# Editing an antibody against a Pseudomonadota lipoprotein

The site on this putative lipoprotein from Pseudomonadota posed a problem of mixed chemistry. Acidic and basic side chains lay among nonpolar ones, spread over loops, strands and a helical stretch, so a binder had to cover greasy surface without stranding charges away from water. All structures and outcomes reported here are a structural model's predictions, plausible but untested by experiment.

Target sequence: MRFTSIVAVCTSLILSGCGAWQAVSDTTVNATKAVFYKQVKVLNVDFKARDSLNPDEKQKPLSVVVRVYQLKDRKAFDTATYNDLLKNDKTVLAQDLLDSHGLVLNPGGAASLSQSMQADTQYVAVAVFFRDATIDANWRRVVAKKSLSADDPLKFELFDNELIAATDVPQERPNK

Starting antibody Fv: VH: EVQLQESGPSLVKPSQTLSLTCSVTGVKVSERRSNWIRKFPGNKFEYMGYIDPLDEIVYNPSLKSRISFTRDTSKNQFYLKLNSVTTEDTATYYCAINSFKIWGAGTTVTVSS VL: DVVMTQSPVSLPVSLGDQASISCRSSQSLEDKSGNNLLHWFLQKPGQSPKLLIYKASNRFSGVPDRFSGSGSGTDFTFKISRVEAEDLGVYFCFQSLYWPRTFGGGTKLEIK

The two are predicted to dock like this:
Amino acid sequence: MRFTSIVAVCTSLILSGCGAWQAVSDTTVNATKAVFYKQVKVLNVDFKARDSLNPDEKQKPLSVVVRVYQLKDRKAFDTATYNDLLKNDKTVLAQDLLDSHGLVLNPGGAASLSQSMQADTQYVAVAVFFRDATIDANWRRVVAKKSLSADDPLKFELFDNELIAATDVPQERPNK
Amino acid sequence: EVQLQESGPSLVKPSQTLSLTCSVTGVKVSERRSNWIRKFPGNKFEYMGYIDPLDEIVYNPSLKSRISFTRDTSKNQFYLKLNSVTTEDTATYYCAINSFKIWGAGTTVTVSS
Amino acid sequence: DVVMTQSPVSLPVSLGDQASISCRSSQSLEDKSGNNLLHWFLQKPGQSPKLLIYKASNRFSGVPDRFSGSGSGTDFTFKISRVEAEDLGVYFCFQSLYWPRTFGGGTKLEIK
């Protein structure tokens, strides 16, 4: 009988069983929520670059520095200038900064980051230091930790001077 | 060297569809955001929209009902179609890439009976 | 749409003069990072537009240092410290913060 094992499990867990049975009921709801929203203990970020990455004035593709931050709060990051983050990120981010990791992304290349999620992390921030920060330069992105998936990496694509989250609607529209 | 060249008719009758081609050399159109801009008589520019490497297409809302962008990566070209033209669509049409750093020479289109 | 108002419409100068062009936007062009997404182009006679200044004050690669931009929010200024003959043409401001992106009406720099 398919329900005999449930009854047997409940019987074998009498002292922890009521708590385990309530925990199983609460755990089932929480496990469903955890599958959708939580259980992100490892920060996984994937970057994929097109051949056109970070071109110079002769249109030669160049490598680019990428930095990934774990933050308690996003305000210092959002208000920092390109040069503040490039030259003084630790000072500018100060107490908001929980973790920092840099990598170099080559034209046509890919890179992955796998780091432990810090306990107090609320936001994951990405900055890409494109050589030519011009009109269309989307050089940074912030993602709330609560919007991350435990099973799917946070994915970005890079082309020209732009950083695009592959899992989002590709183009943020300016406010009307 | 990177070059863009617009091509298409110089004269179109009202109510017809204007079709323009931007031919790209020196870089791949699949790797760049591709833009269309037009300049009306009297030095008034209008940004028409773009198609990007992720196949996102964004139009100026004023044109959204009449305009479409496509591209052909094997020919290294991208295209503009503008339906139901009127004399108000008379302009010089430009294509541009690389965050407006590289423009075509422009092609003048007159809409007239 | 964000309205971009340039003044003057025409700017007659003598070679060697300083030139100053104003651009005012109907909305602040400052983004979340404090960048002002206001840019300046020059279209010389018979040519396509060329980018001169991006994000209010940054000279594009290869642009002479006699060209400068300043301003923030809604009020922006483009200056040429010493006008040369090759600087003649129509100057446009352009905003990229709000969709659709919009241009100013242009300022024609011409000889007196």
């Amino acid at each position: 009988m398919r329900f005999t094992s449930i009854v047997a499990v409940c019987t074998s867990l009498i002292l922890s069983g009521c708590g385990a049975w309530q925990a199983v009921s609460d755990t089932t709801v929480n496990a469903t929520k955890a599958v959708f929203y939580k259980q992100v203990k490892v920060l996984n970020v994937d970057f994929k670059a097109r051949d056109s990455l970070n071109p110079d004035e002769k249109q030669k593709p160049l490598s680019v520095v990428v930095r990934v931050y774990q933050l308690k709060d996003r305000k210092a990051f959002d208000t920092a200038t390109y040069n503040d983050l490039l030259k003084n990120d630790k000072t500018v981010l100060a107490q908001d900064l929980l973790d920092s990791h840099g990598l170099v992304l080559n034209p046509g290349g890919a890179a992955s980051l796998s780091q432990s999620m810090q306990a107090d992390t609320q936001y994951v921030a990405v900055a890409v230091f494109f050589r030519d920060a011009t009109i269309d330069a989307n050089w940074r992105r912030v993602v709330a930790k609560k919007s991350l998936s435990a099973d799917d990496p946070l994915k970005f694509e890079l082309f020209d001077n732009e950083l695009i989250a592959a899992t989002d609607v590709p183009q943020e529209r300016p406010n009307k | 060297e990177v070059q863009l060249q617009e091509s298409g008719p110089s004269l179109v009758k009202p109510s017809q569809t204007l079709s323009l081609t931007c031919s790209v050399t020196g870089v791949k159109v699949s790797e760049r955001r591709s833009n269309w801009i037009r300049k009306f008589p009297g030095n008034k520019f209008e940004y028409m929209g773009y198609i990007d490497p992720l196949d996102e297409i964004v139009y100026n809302p004023s044109l959204k009902s009449r305009i479409s962008f496509t591209r052909d990566t094997s020919k290294n070209q991208f295209y503009l179609k503008l339906n139901s033209v009127t004399t108000e669509d008379t302009a010089t049409y430009y294509c541009a890439i690389n965050s407006f750093k590289i423009w075509g020479a422009g092609t003048t289109v007159t809409v007239s009976s | 749409d964000v309205v971009m108002t340039q003044s003057p419409v025409s700017l007659p100068v003598s070679l060697g003069d300083q030139a100053s062009i104003s651009c005012r936007s109907s909305q602040s062009l400052e983004d979340k990072s404090g960048n002002n997404l206001l840019h300046w182009f020059l279209q010389k006679p018979g040519q396509s537009p060329k980018l001169l200044i991006y994000k209010a004050s940054n000279r594009f690669s290869g642009v002479p240092d006699r060209f400068s931009g300043s301003g923030s929010g809604t009020d922006f200024t483009f200056k040429i410290s010493r006008v040369e003959a090759e600087d003649l043409g129509v100057y446009f401001c352009f905003q990229s913060l709000y969709w659709p992106r919009t241009f100013g009406g242009g300022t024609k720099l011409e000889i007196k």

Numbering runs sequentially along each chain, and residues without a heavy-chain or light-chain label belong to the target. Each step was built on and compared with the running best, and its edits were carried forward only if it replaced that design.

## 1. Charges on both chains

Heavy-chain E31R, E56S and F100R, with light-chain F60E, were computed to be strongly unfavorable. No reliable pose remained. Heavy-chain E31 had hydrogen-bonded to the backbone of D51 and S52, an acceptor role that arginine cannot fill. Heavy-chain F100 and light-chain F60 had rested against I135 and T134, where burying charges would probably be costly.

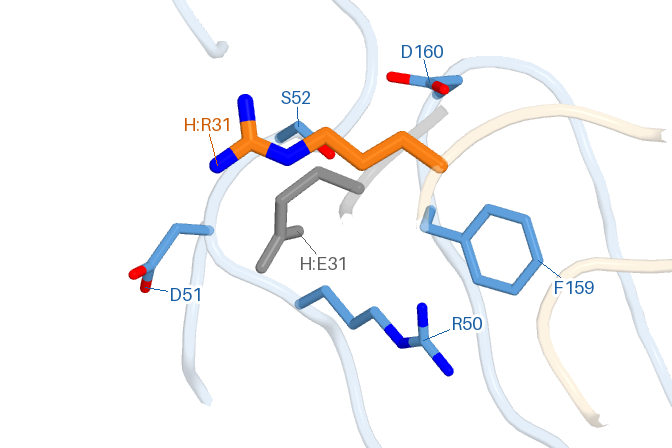
Heavy-chain E31R near R50, D51 and S52, with the old side chain gray, the new one orange and target residues blue. Each close-up shows one of several predicted models, with close polar atoms joined by dashes; the description keeps to bonds found in a majority of the models.

## 2. Lightly engaged positions

The predicted effect of heavy-chain R32Q and I102N with light-chain K32F and S96W was sharply negative. Heavy-chain R32 had lain against S52, while the others only grazed the target. Tryptophan may have crowded I135, and phenylalanine removed a positive charge near D78, but without a dependable pose neither explanation could be checked.

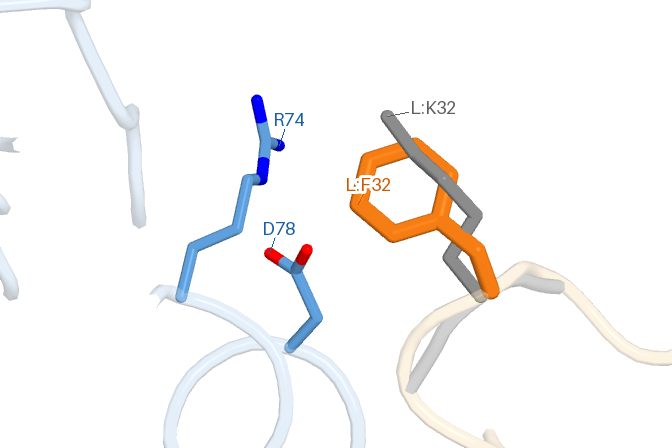
Light-chain K32F near R74 and D78, overlaid on the earlier pose.

## 3. An aromatic ring and a shorter acid

With heavy-chain R32F and E56D, the modelled interaction got weaker. The pose shifted, and the aspartate formed a salt bridge with R173, but the phenylalanine lost the arginine's contact with S52 and found no stable substitute. A new ion pair thus did not guarantee a better design.

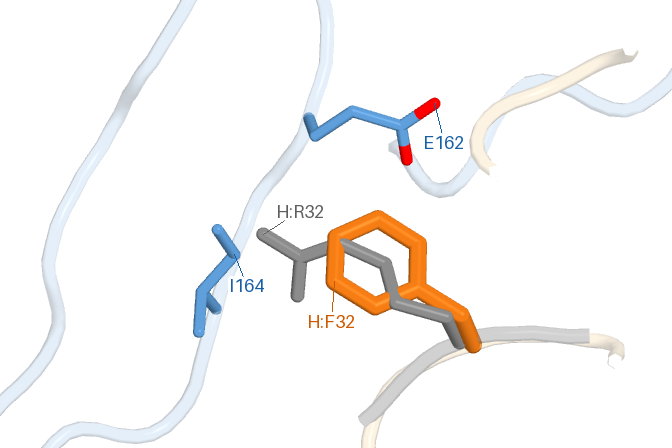
Heavy-chain R32F with E162 and I164, the old binder overlaid on the new pose.

## 4. Leucines in the heavy chain

Heavy-chain R32L and P53L made the antibody far less likely to bind, by the model. Heavy-chain P53 had sat against F159 while its backbone hydrogen-bonded to R50. The variant could not be placed reliably, perhaps because proline's ring had held the loop in shape for both contacts.

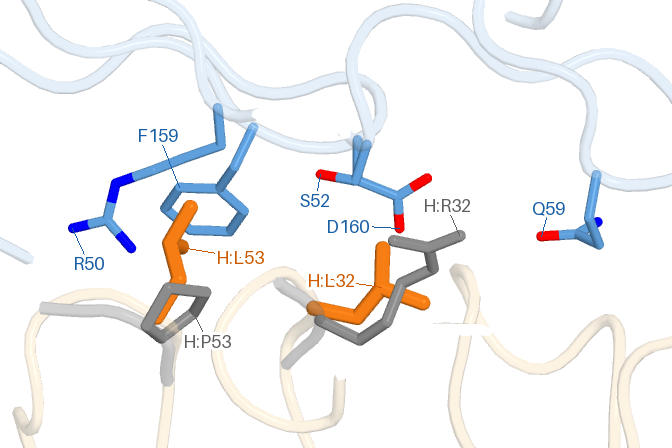
Heavy-chain P53L and R32L near R50, S52 and F159, overlaid on the earlier pose.

## 5. Branched side chains and an arginine

Heavy-chain R33V and V58I, with light-chain S61R and Y98V, were predicted to impair binding severely. The binding mode became uncertain. Heavy-chain R33 had formed salt bridges with D136 and E162, which valine cannot make, although removing the light-chain Y98 ring from N175 may also have contributed.

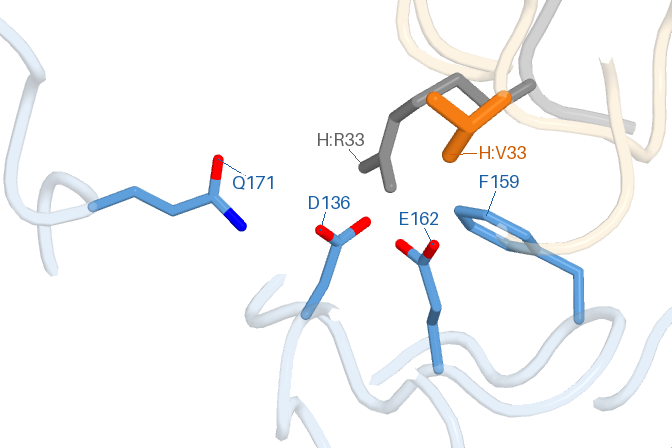
Heavy-chain R33V near D136, F159 and E162.

## 6. Smaller side chains in the third loops

Heavy-chain I102T and light-chain W99I were computed to be unfavorable. Heavy-chain I102 had brushed Q59, and light-chain W99 had lain against P174. Neither replacement kept a lasting contact, suggesting that surface was lost without compensation.

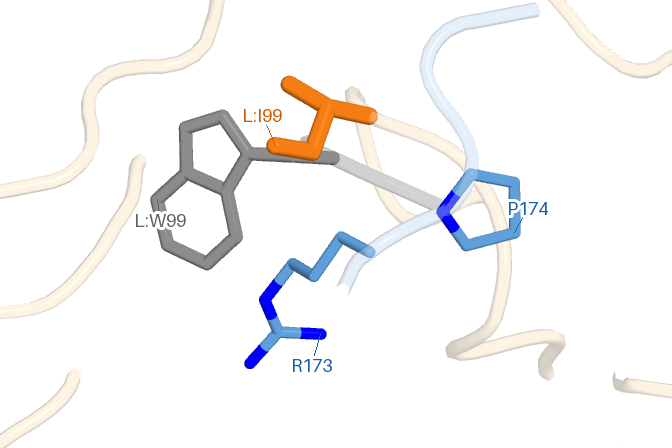
Light-chain W99I near R173 and P174.

## 7. Two basic residues

For heavy-chain R33P with light-chain K55T, the predicted effect was heavily negative, and no credible pose emerged. Light-chain K55 had only skimmed A133, T134 and A137, making the arginine the likelier cause. Like valine, proline offered D136 and E162 no countercharge.

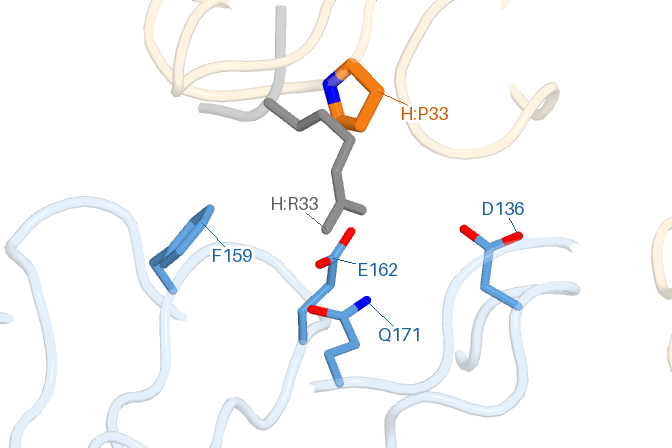
Heavy-chain R33P near D136, F159 and E162.

## 8. Bulk in two loops

The modelled interaction got much weaker with heavy-chain P53I and light-chain S33Y. The pose was unresolved. Light-chain S33 had hydrogen-bonded to R140 and the D78 backbone, in a space possibly too tight for tyrosine. Losing the proline beside F159 again was an equally plausible cause.

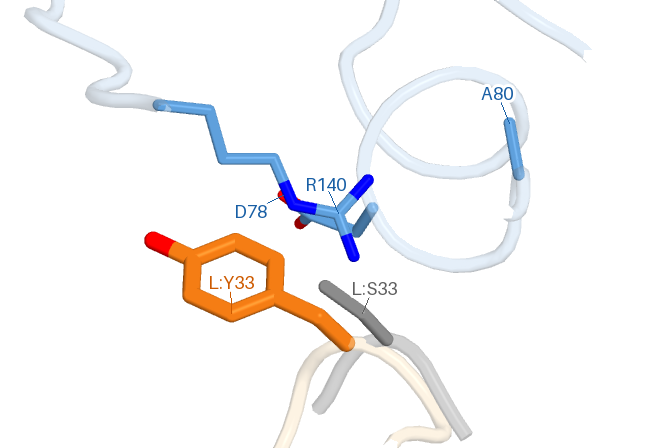
Light-chain S33Y near D78, A80 and R140.

## 9. Two heavy-chain acids

Heavy-chain E31K and D52E were predicted to impair binding greatly, leaving no trustworthy pose. Heavy-chain E31 lay close to the like-charged D51, so lysine might have seemed attractive, but it could not accept the backbone hydrogen bonds and would have neighbored R50. Lengthening heavy-chain D52 may also have crowded F159.

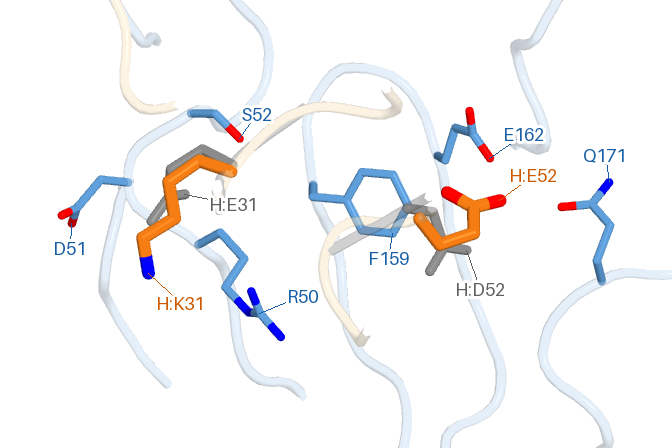
Heavy-chain E31K and D52E near R50, D51, S52 and F159, overlaid on the earlier pose.

## 10. A loop serine and a framework tyrosine

Heavy-chain S30D and light-chain Y54L were computed to be favorable, and the variant became the running best. The aspartate preserved serine's backbone hydrogen bond to R50. The leucine retained A133 and T134 and also reached I135. Elsewhere, heavy-chain S99 gained contact with T134 and a hydrogen bond to the I135 backbone, and heavy-chain E56 paired with K176. The smaller leucine may have let the target loop settle closer, though neither edit was tested alone.

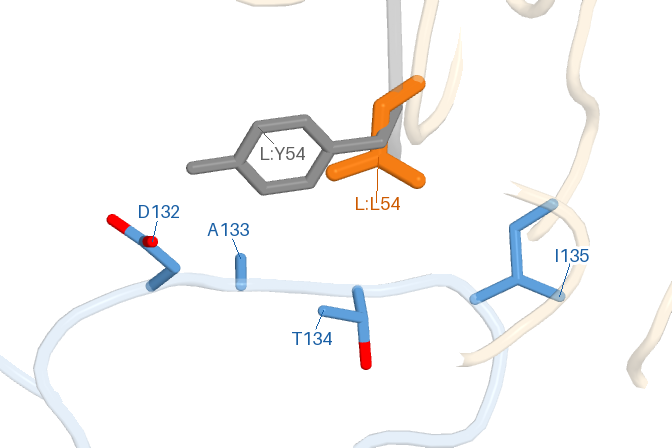
Light-chain Y54L beside A133, T134 and I135.

## 11. Shorter side chains in CDR-H1

By the model, heavy-chain E31T and R33G left the design much less likely to bind. No convincing pose survived. Threonine probably fell short of the D51 and S52 backbone, while glycine removed a side chain that had come to lie against F159 while still pairing with E162.

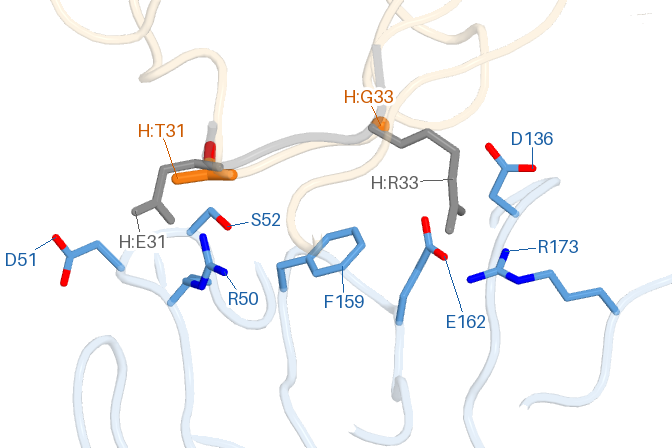
Heavy-chain E31T and R33G near D51, S52, F159 and E162, overlaid on the earlier pose.

## 12. Exchanging amides and rings

Heavy-chain N98Y with light-chain F94Q had a large negative predicted effect. The complex became ill-defined. Heavy-chain N98 had hydrogen-bonded to Q59, and light-chain F94 had helped enclose I135. Either a bulky ring at the polar contact or an amide in the nonpolar pocket could have been responsible.

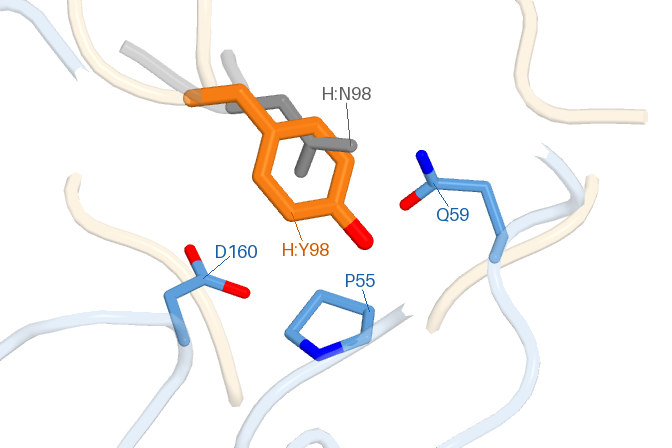
Heavy-chain N98Y near P55, Q59 and D160, overlaid on the earlier pose.

## 13. Around the rim

Heavy-chain D52N, with light-chain S33A, L37Y and W99L, was predicted to improve binding, and all four edits entered the running best. The alanine traded hydrogen bonds to D78 and R140 for packing against T79, and the tyrosine made a new contact with A137. The asparagine gave up a salt bridge with R173, and the leucine left N175 and only grazed R173. Heavy-chain L54 gained F159, while the bonds from heavy-chain E56 to K176 and heavy-chain S99 to I135 disappeared. Added packing may have outweighed these polar losses, but no single edit could be credited.

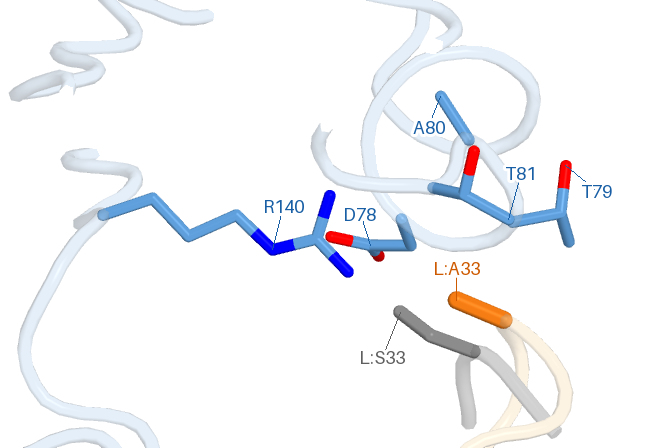
Light-chain S33A near D78, T79 and R140.

## 14. A glutamate and a histidine

Heavy-chain E31N and light-chain H39F were computed to be highly unfavorable, with no secure pose. Asparagine can accept hydrogen bonds, but it lacked glutamate's reach and charge for the D51 and S52 backbone. Light-chain H39 had packed against I135, where the slightly larger phenylalanine may not have fitted.

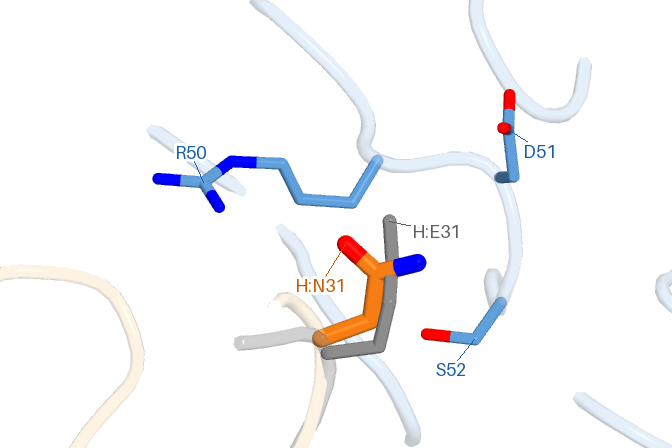
Heavy-chain E31N near R50, D51 and S52.

## 15. The second loops

The modelled interaction got stronger with heavy-chain I57T and light-chain K55N, giving a new running best. Heavy-chain position 57 had no lasting contact before or after, and the asparagine merely brushed A133 where lysine had brushed T134 and D136. These contacts did not explain the gain. The effect may have been indirect: heavy-chain R33 regained its salt bridge with D136 and heavy-chain S99 hydrogen-bonded to T134, although heavy-chain E31 loosened its hold on S52 and heavy-chain R32 lost a bond to Q59.

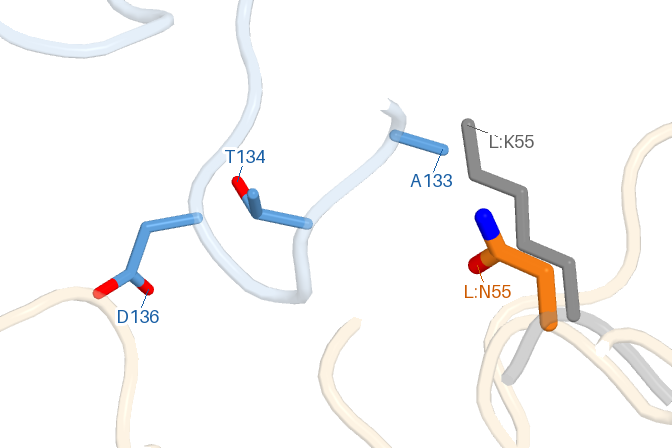
Light-chain K55N near A133, T134 and D136.

## 16. Positions in four loops

Binding was predicted to be badly impaired by heavy-chain E31K, L54F and N98P with light-chain L99V. The model settled on no pose. Lysine again removed the acceptor for the D51 and S52 backbone, and proline removed the amide that bonded to Q59. Phenylalanine may have overfilled the space that heavy-chain L54 occupied among E157, F159, I164 and A166.

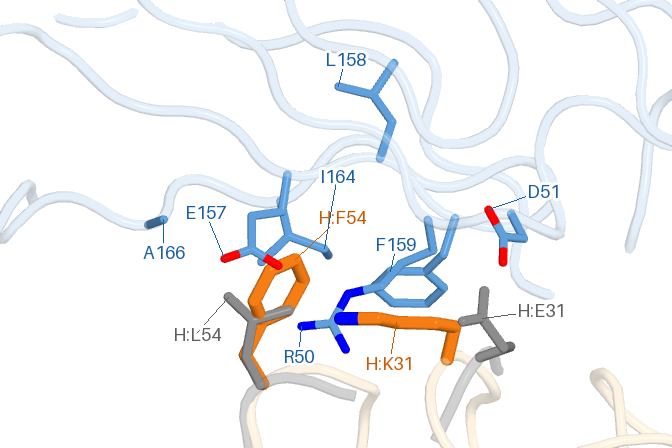
Heavy-chain E31K and L54F near R50, D51, F159 and I164, overlaid on the earlier pose.

## What the target wants from a binder

The best design came from step 15. It carried heavy-chain S30D, D52N and I57T and light-chain S33A, L37Y, Y54L, K55N and W99L. Its interface was confidently modelled, and it was predicted to be far more likely to bind than the starting antibody.

Final sequence: VH: EVQLQESGPSLVKPSQTLSLTCSVTGVKVDERRSNWIRKFPGNKFEYMGYINPLDETVYNPSLKSRISFTRDTSKNQFYLKLNSVTTEDTATYYCAINSFKIWGAGTTVTVSS VL: DVVMTQSPVSLPVSLGDQASISCRSSQSLEDKAGNNYLHWFLQKPGQSPKLLILNASNRFSGVPDRFSGSGSGTDFTFKISRVEAEDLGVYFCFQSLYLPRTFGGGTKLEIK

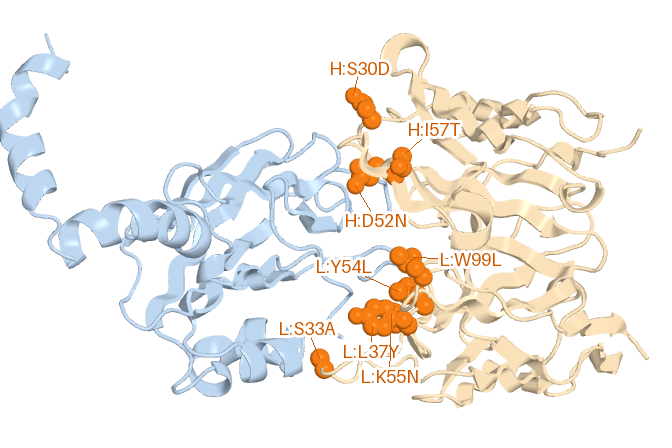
The final complex, with the target pale blue, the binder pale orange and side chains differing from the start as orange spheres.

Because edits always came in groups, preferences at single positions remain inferences. The predictions favored a close, largely nonpolar enclosure for I135, built from heavy-chain F100 and light-chain H39, F41, L51 and F94, with light-chain L54 against A133 and T134. Heavy-chain P53 and L54 gave compact hydrophobic cover to the patch around F159.

Among polar contacts, the predictions favored arginines at heavy-chain 33, for D136 and E162, and at light-chain 101, for D136. They also favored glutamate at heavy-chain 31 for the D51 and S52 backbone, an amide at heavy-chain 98 for Q59, and a small hydroxyl-bearing residue at heavy-chain 99 along T134 to D136. At the rim, light-chain K32 paired with D78 beside the small light-chain A33 on T79.

The predictions argued against replacing heavy-chain E31, R32, R33, P53 or N98, and against adding charge or bulk around I135. Salt bridges to R173 and K176 appeared dispensable, and the favored variants adjusted the periphery while preserving the central side chains.